# Mutations in an antibody Fv modelled against ketohydroxyglutarate aldolase

Target, bacterial ketohydroxyglutarate aldolase (possibly a single domain): MACVRKWIVTTAPDRPLSEIIGDLTAAGFMIDTILEELGIVTGEAGDDTAQRLREIPGVTDVSADYSVDIGPPDSPETW

Starting Fv, with heavy (HC) and light (LC) chains each numbered sequentially: VH: QVQLQESGAEVMKPGASVKISCKATGYTFSNNQIEWMKQRPGGGLEYIGEIHPDVGFAYYNEKFKGKATFTADTSSNTAYMQLSSLTSEDSAVYYCARLGPRFHYWGQGTTLTVSS VL: DIELTQSPATLSVTPGDSVSLSCRASQSSEENLHWYQQKSHEPPRLLIKYVDELDSGIPSRFSGSGSGTDFTLSINSVETEDFGMYFCGQQFGLPITFGGGTKLEIK

In silico complex, binder last:
Amino acid sequence: MACVRKWIVTTAPDRPLSEIIGDLTAAGFMIDTILEELGIVTGEAGDDTAQRLREIPGVTDVSADYSVDIGPPDSPETW
Amino acid sequence: QVQLQESGAEVMKPGASVKISCKATGYTFSNNQIEWMKQRPGGGLEYIGEIHPDVGFAYYNEKFKGKATFTADTSSNTAYMQLSSLTSEDSAVYYCARLGPRFHYWGQGTTLTVSS
Amino acid sequence: DIELTQSPATLSVTPGDSVSLSCRASQSSEENLHWYQQKSHEPPRLLIKYVDELDSGIPSRFSGSGSGTDFTLSINSVETEDFGMYFCGQQFGLPITFGGGTKLEIK
């Protein structure tokens, strides 16, 4: 099984989120949800990609997301 | 239930423009991207690009810059792709898709025929 | 661009046979490689995400493996509904790219 994990990316308001989204995607981050008003982007990536996301200008934090996924599209239930 | 509903088949003359729509239901449209793909008969898939409705970010594959233009209307949960200056090379099935890590859905496809 | 090369182009088999389809990337995609099935007049259907993770509802006769630049989709005991096109696709680099496909057809 691939070592892909869920991440929460927190961004600073001094750089346009549209530019940060472009940089995240180009770095290989699979974006799930963009919470524009909060400056938060959720998604999935391996640990190496997540480390590189921290170097993107405007990214202030990249933290593992352990939350349960209950989005409008169906979420698999696990244990 | 998530659904991506594309507009119907189009038959166009060379030199014309066409606008294909992709209406999303069953999830929050505004904070999720929509990808666009092209598939010629018997051929593989080509990624045209993607749009992120709320933040106003669009990415275009270099091969399609000047050909495709993406827009989105968050009030109707609909993404659009306009193809300009049509030629026979544009004849294909066009898909919108949501290629997310947790949500992966494709529209049914829009067949475009450009006949000279 | 990350180029994906699939082989063979066509694979002719009898139901019950087991098969393997190859996808080779021109550079590492950091496991952001996925497999799709496409039947005539239908959109692609996701089978395997992240090299080896079966998507919800996909039969266990499908499996994925590989690392680096070499990836394999395996179908154990092909069933009649499995005939069609199979694509690999990567979402690590922009533009997103797909392989040229392998046609799985009845012998």

None of these binders was made or assayed, and all structures and binding effects are computed predictions.

## HC CDR3 and the light-chain loops

The first mutant was HC P101R + LC H34Y. HC P101 had packed against target M30, I31, D32 and E44, while LC H34 only grazed M30. Bearing these mutations, the binder was predicted to bind far less strongly than its parent, the starting Fv. No reliable complex emerged. A long arginine may not fit where a compact proline sat, although the tyrosine could also be responsible.

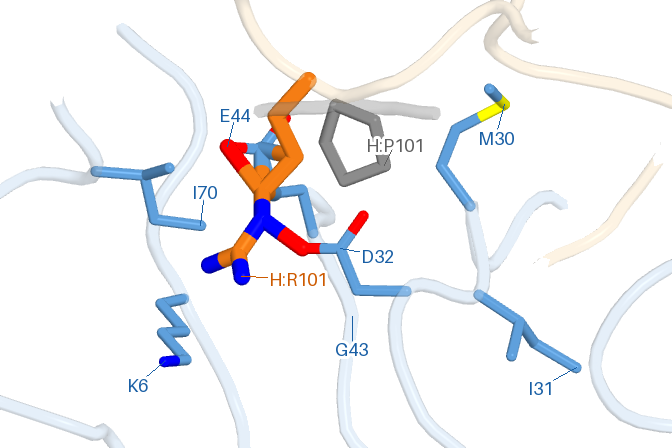
HC P101R near target M30, I31, D32 and E44, with the old side chain gray, the new one orange and target residues blue. Here and below, any dashes link polar atoms that lie close in one sampled model; the text counts only contacts that most of the models share.

In LC F92Q + L94I, F92 had rested on target G28 and shared a backbone hydrogen bond with it, and L94 had contacted target T25 and A26. This mutant was predicted to bind better and became the parent. LC Q92 kept the backbone bond and added hydrogen bonds to target T49 and the A27 backbone. LC I94 touched only A26, and LC E31 gained contact with target V4. The glutamine amide plausibly satisfied polar groups that a phenyl ring could not, but neither mutation was tested alone.

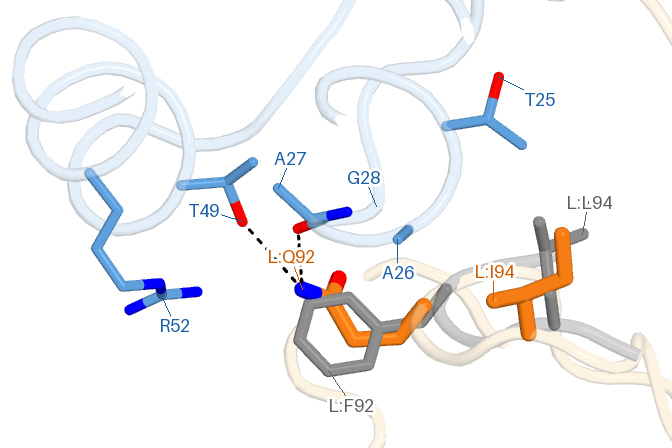
LC F92Q + L94I beside target T25, A26, A27, G28, T49 and R52.

HC F103P + LC Y50D replaced a phenylalanine lacking persistent target contact and a tyrosine that lay against target V4, M30 and E44, hydrogen bonding to the last. Predicted binding fell sharply, and the complex could not be modelled with confidence. Aspartate would remove the ring and bring negative charge toward target E44, while proline might distort HC CDR3.

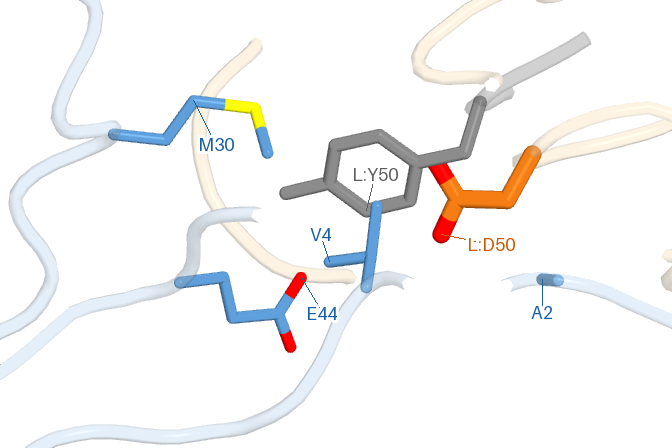
LC Y50D with target A2, V4, M30 and E44.

In HC H52Y + LC Q91S, the histidine had contacted target I21 and I34, and the glutamine target M30. The predicted effect on binding was unfavorable. Both replacements kept those partners, but HC V55 lost target L17, LC N32 lost target M30, and HC R102 lost its salt bridge to target D32. The altered side-chain sizes may have shifted the interface.

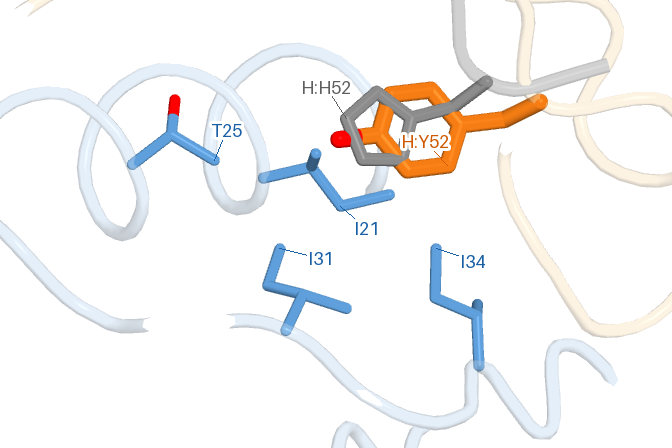
HC H52Y with target I21, T25, I31 and I34.

HC R102K + LC Y50A changed the arginine paired with target D32 and the tyrosine covering target V4, M30 and E44. With these mutations, the binder was expected to bind much less strongly. HC K102 preserved the salt bridge, whereas LC A50 scarcely reached target A2 and V4. Loss of the ring was the likelier cause, and a new salt bridge from LC K49 to target E44 did not compensate.

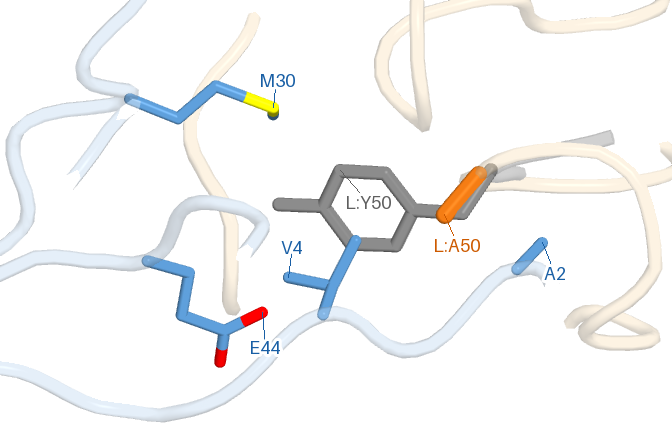
LC Y50A near target A2, V4, M30 and E44.

HC P101V + LC Q92S altered the proline seated on target M30, I31, D32 and E44 and the glutamine bonded to target A27, G28 and T49. The mutant was predicted to bind far worse than the parent and had no dependable placement. Valine lacks proline's backbone constraint, and serine may be too short to reproduce glutamine's side-chain bonds.

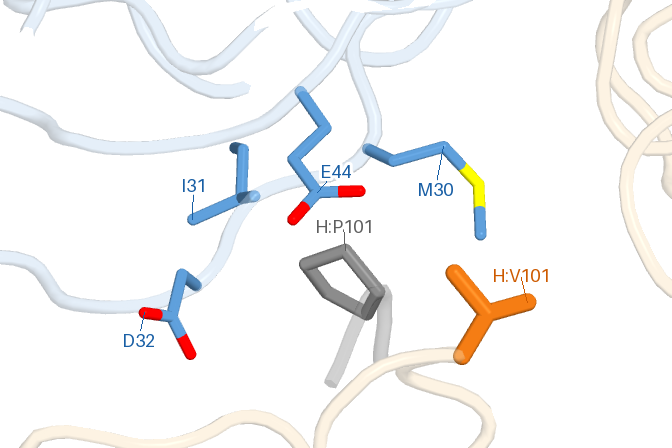
HC P101V, overlaid on the parent's pose, with target M30, I31, D32 and E44.

## The flanks of the site and the central strands

In HC V55M + LC Q92Y, the valine had nestled among target L17, S18, I34 and E36, and the glutamine had bonded to target A27, G28 and T49. Computed binding dropped steeply, with no credible complex. Methionine may have crowded the valine's site, and tyrosine gave up the amide. However, the starting Fv had accommodated a ring at LC 92.

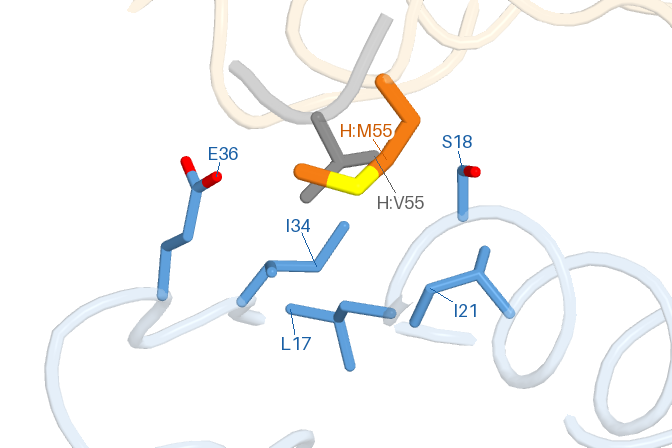
HC V55M among target L17, S18, I21, I34 and E36.

HC L99T + LC E30G replaced a leucine that brushed target M30 and a glutamate that formed a hydrogen bond with target T49 and a salt bridge with target R52. The outlook for binding was negative. HC T99 remained marginal, LC G30 made no lasting contact, and LC Q92 lost its backbone bond to target G28. Removing the carboxylate probably loosened this edge.

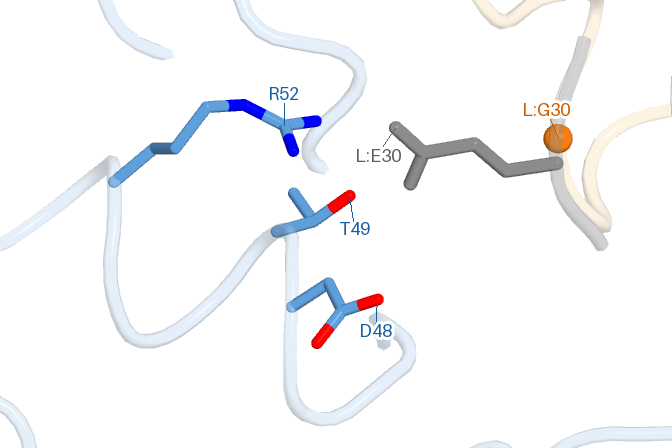
LC E30G with target D48, T49 and R52.

LC E30R + Y50R placed arginines at the positions that had engaged target T49 and R52, and target V4, M30 and E44, respectively. Bearing both, the binder was predicted to bind far more weakly. LC R50 still touched V4 and M30 and formed a salt bridge with E44. LC R30, however, faced target R52, and LC Q92 lost its bonds to target A27 and T49. Charge repulsion probably contributed, and arginine may have replaced the ring imperfectly.

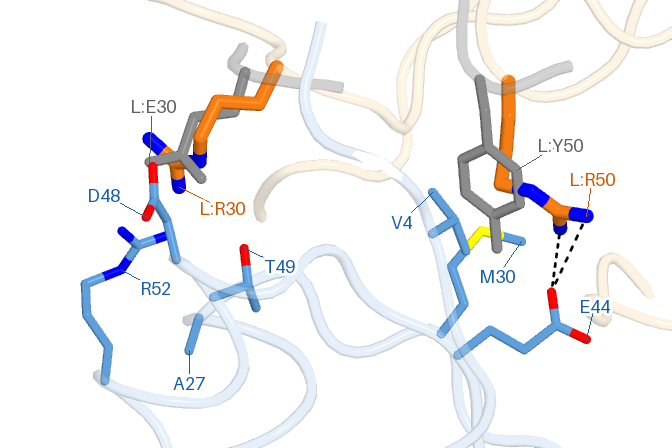
LC E30R + Y50R with target V4, A27, M30, E44, D48, T49 and R52.

In HC N31W + LC D52W, the asparagine had contacted target I34 and shared a backbone hydrogen bond with it, and the aspartate had bonded to the target A2 backbone. The mutant was predicted to bind about as well as the parent, which was retained. HC W31 lay on target T33 and LC W52 on target M1. This new packing may have offset the loss of the original bonds and of the salt bridge between HC R102 and target D32.

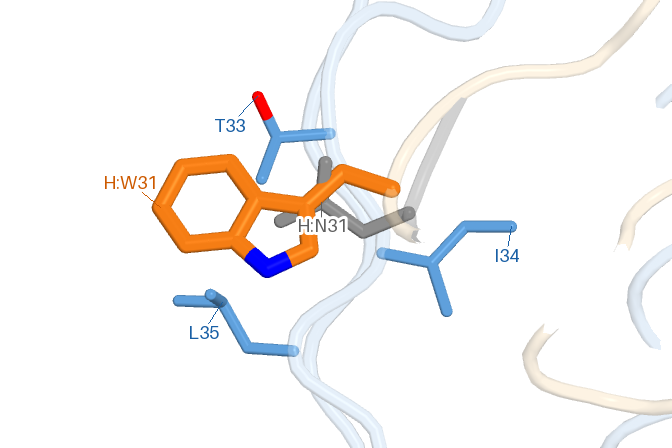
HC N31W beside target T33, I34 and L35.

HC R102D + LC D52Y changed an arginine paired with target D32, though also near target K6, and the aspartate bonded to target A2. Predicted binding declined. HC D102 set one carboxylate beside another at D32, LC Y52 hardly reached target M1, and LC E31 lost target V4. Turning attraction into repulsion was a plausible cause.

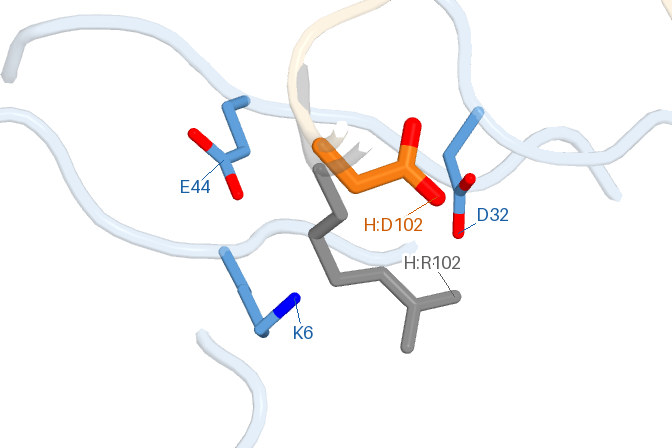
HC R102D with target K6, D32 and E44.

## HC CDR1, HC CDR2 and LC CDR2

HC V55Y + LC Y50V exchanged the valine against target L17, S18, I34 and E36 and the tyrosine against target V4, M30 and E44. The computed effect was strongly unfavorable, and no binding mode could be trusted. Tyrosine may have been too bulky for the first site, and valine too small and nonpolar for the second.

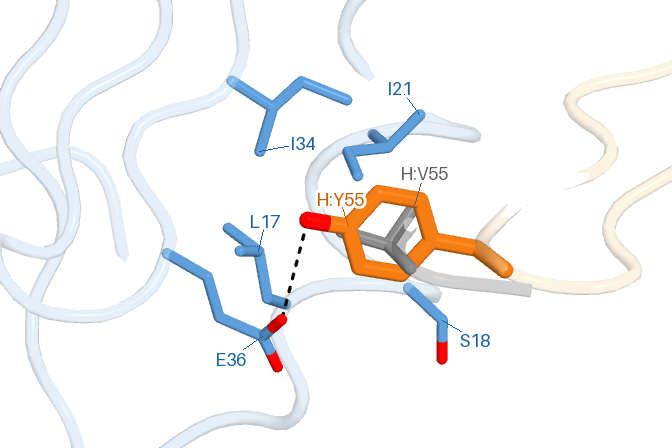
HC V55Y among target L17, S18, I21, I34 and E36.

In HC F57P + LC Y50H, the phenylalanine had covered target S18, I21 and G22, and the tyrosine target V4, M30 and E44. So mutated, the binder was expected to bind far less strongly. HC P57 lost G22, LC H50 lost E44, and HC R102 switched its salt bridge from target D32 to E44. Histidine was probably too short to replace the phenol, and proline may have strained HC CDR2.

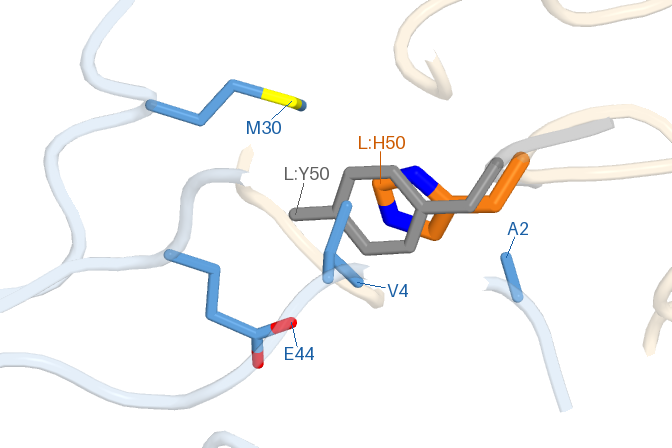
LC Y50H with target A2, V4, M30 and E44.

HC F29Y + F57Y added hydroxyls to F29, which had no stable target contact, and F57, which lay on target S18, I21 and G22. The mutant was predicted to bind better and became the parent. HC Y29 stayed off the target, and Y57 kept S18 and G22 while HC V55 picked up I21. HC N31 gained a hydrogen bond to the target D32 backbone as HC R98 lost one, and HC D54 no longer approached the like-charged target E36. Neither hydroxyl bonded to the target, so the benefit may have come from loop repositioning.

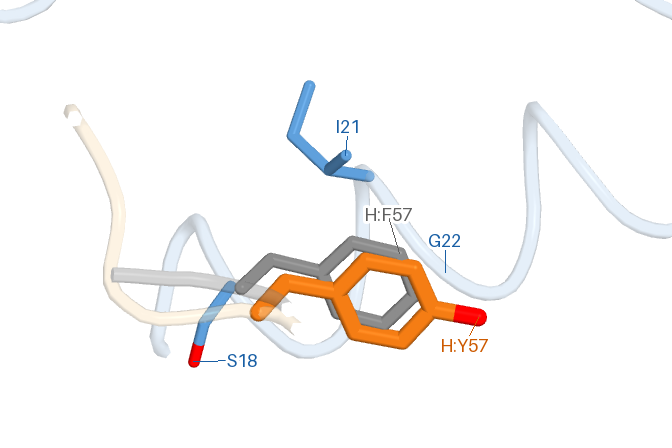
HC F57Y against target S18, I21 and G22.

In HC Q33W + E50N, the original residues had only skimmed target I31 and T25, respectively. Binding was predicted to weaken. HC W33 packed against target I21, T25, I31 and I34, but HC N50 made no steady contact, HC N31 lost target D32 and HC H52 traded target I21 for I34. The indole may have displaced its neighbors.

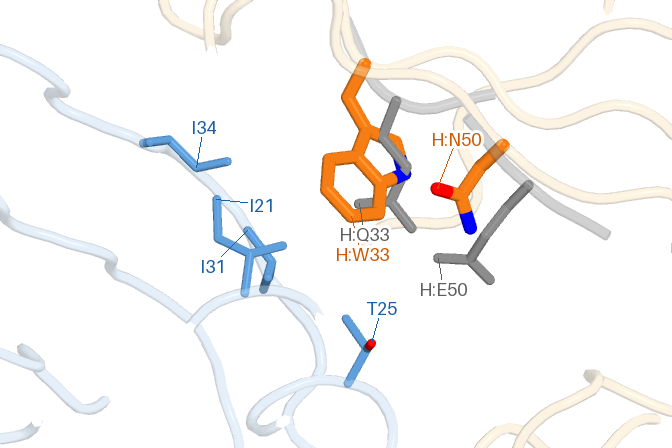
HC Q33W + E50N with target I21, T25, I31 and I34.

## The final complex

The best design carried HC F29Y + F57Y and LC F92Q + L94I. Its interface was confidently modelled, and it was predicted to bind far better than the starting Fv.

Final sequence: VH: QVQLQESGAEVMKPGASVKISCKATGYTYSNNQIEWMKQRPGGGLEYIGEIHPDVGYAYYNEKFKGKATFTADTSSNTAYMQLSSLTSEDSAVYYCARLGPRFHYWGQGTTLTVSS VL: DIELTQSPATLSVTPGDSVSLSCRASQSSEENLHWYQQKSHEPPRLLIKYVDELDSGIPSRFSGSGSGTDFTLSINSVETEDFGMYFCGQQQGIPITFGGGTKLEIK

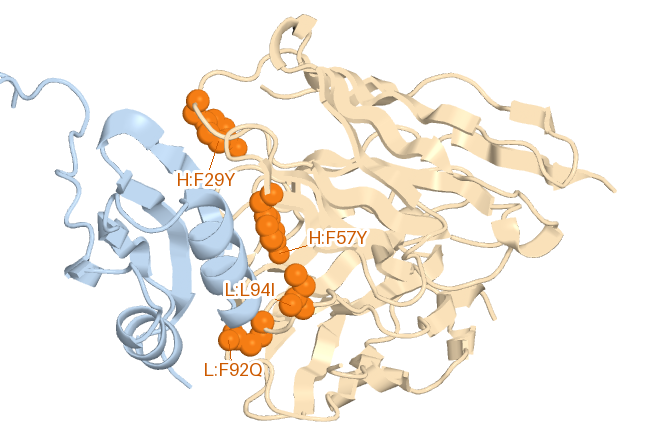
The final complex, with the target pale blue, the binder pale orange and side chains differing from the start as orange spheres.

Because mutations came in pairs, preferences at single positions remained inferences. At the center, the predictions favored proline at HC 101 on target M30, I31, D32 and E44, a positive residue at HC 102 facing target D32, and tyrosine at LC 50 covering target V4 and M30 while bonding to E44. Every mutant that replaced this proline or tyrosine fared far worse.

On one flank, they favored glutamate at LC 30 for target T49 and R52, and glutamine at LC 92 for target A27, G28 and T49. On the other, they favored a compact hydrophobic residue at HC 55 against target L17 and I21, and an aromatic ring at HC 57 over target S18 and G22. They argued against like charges opposite target D32 or R52, and against added bulk at HC 33, 52 or 55, even where it created new contacts.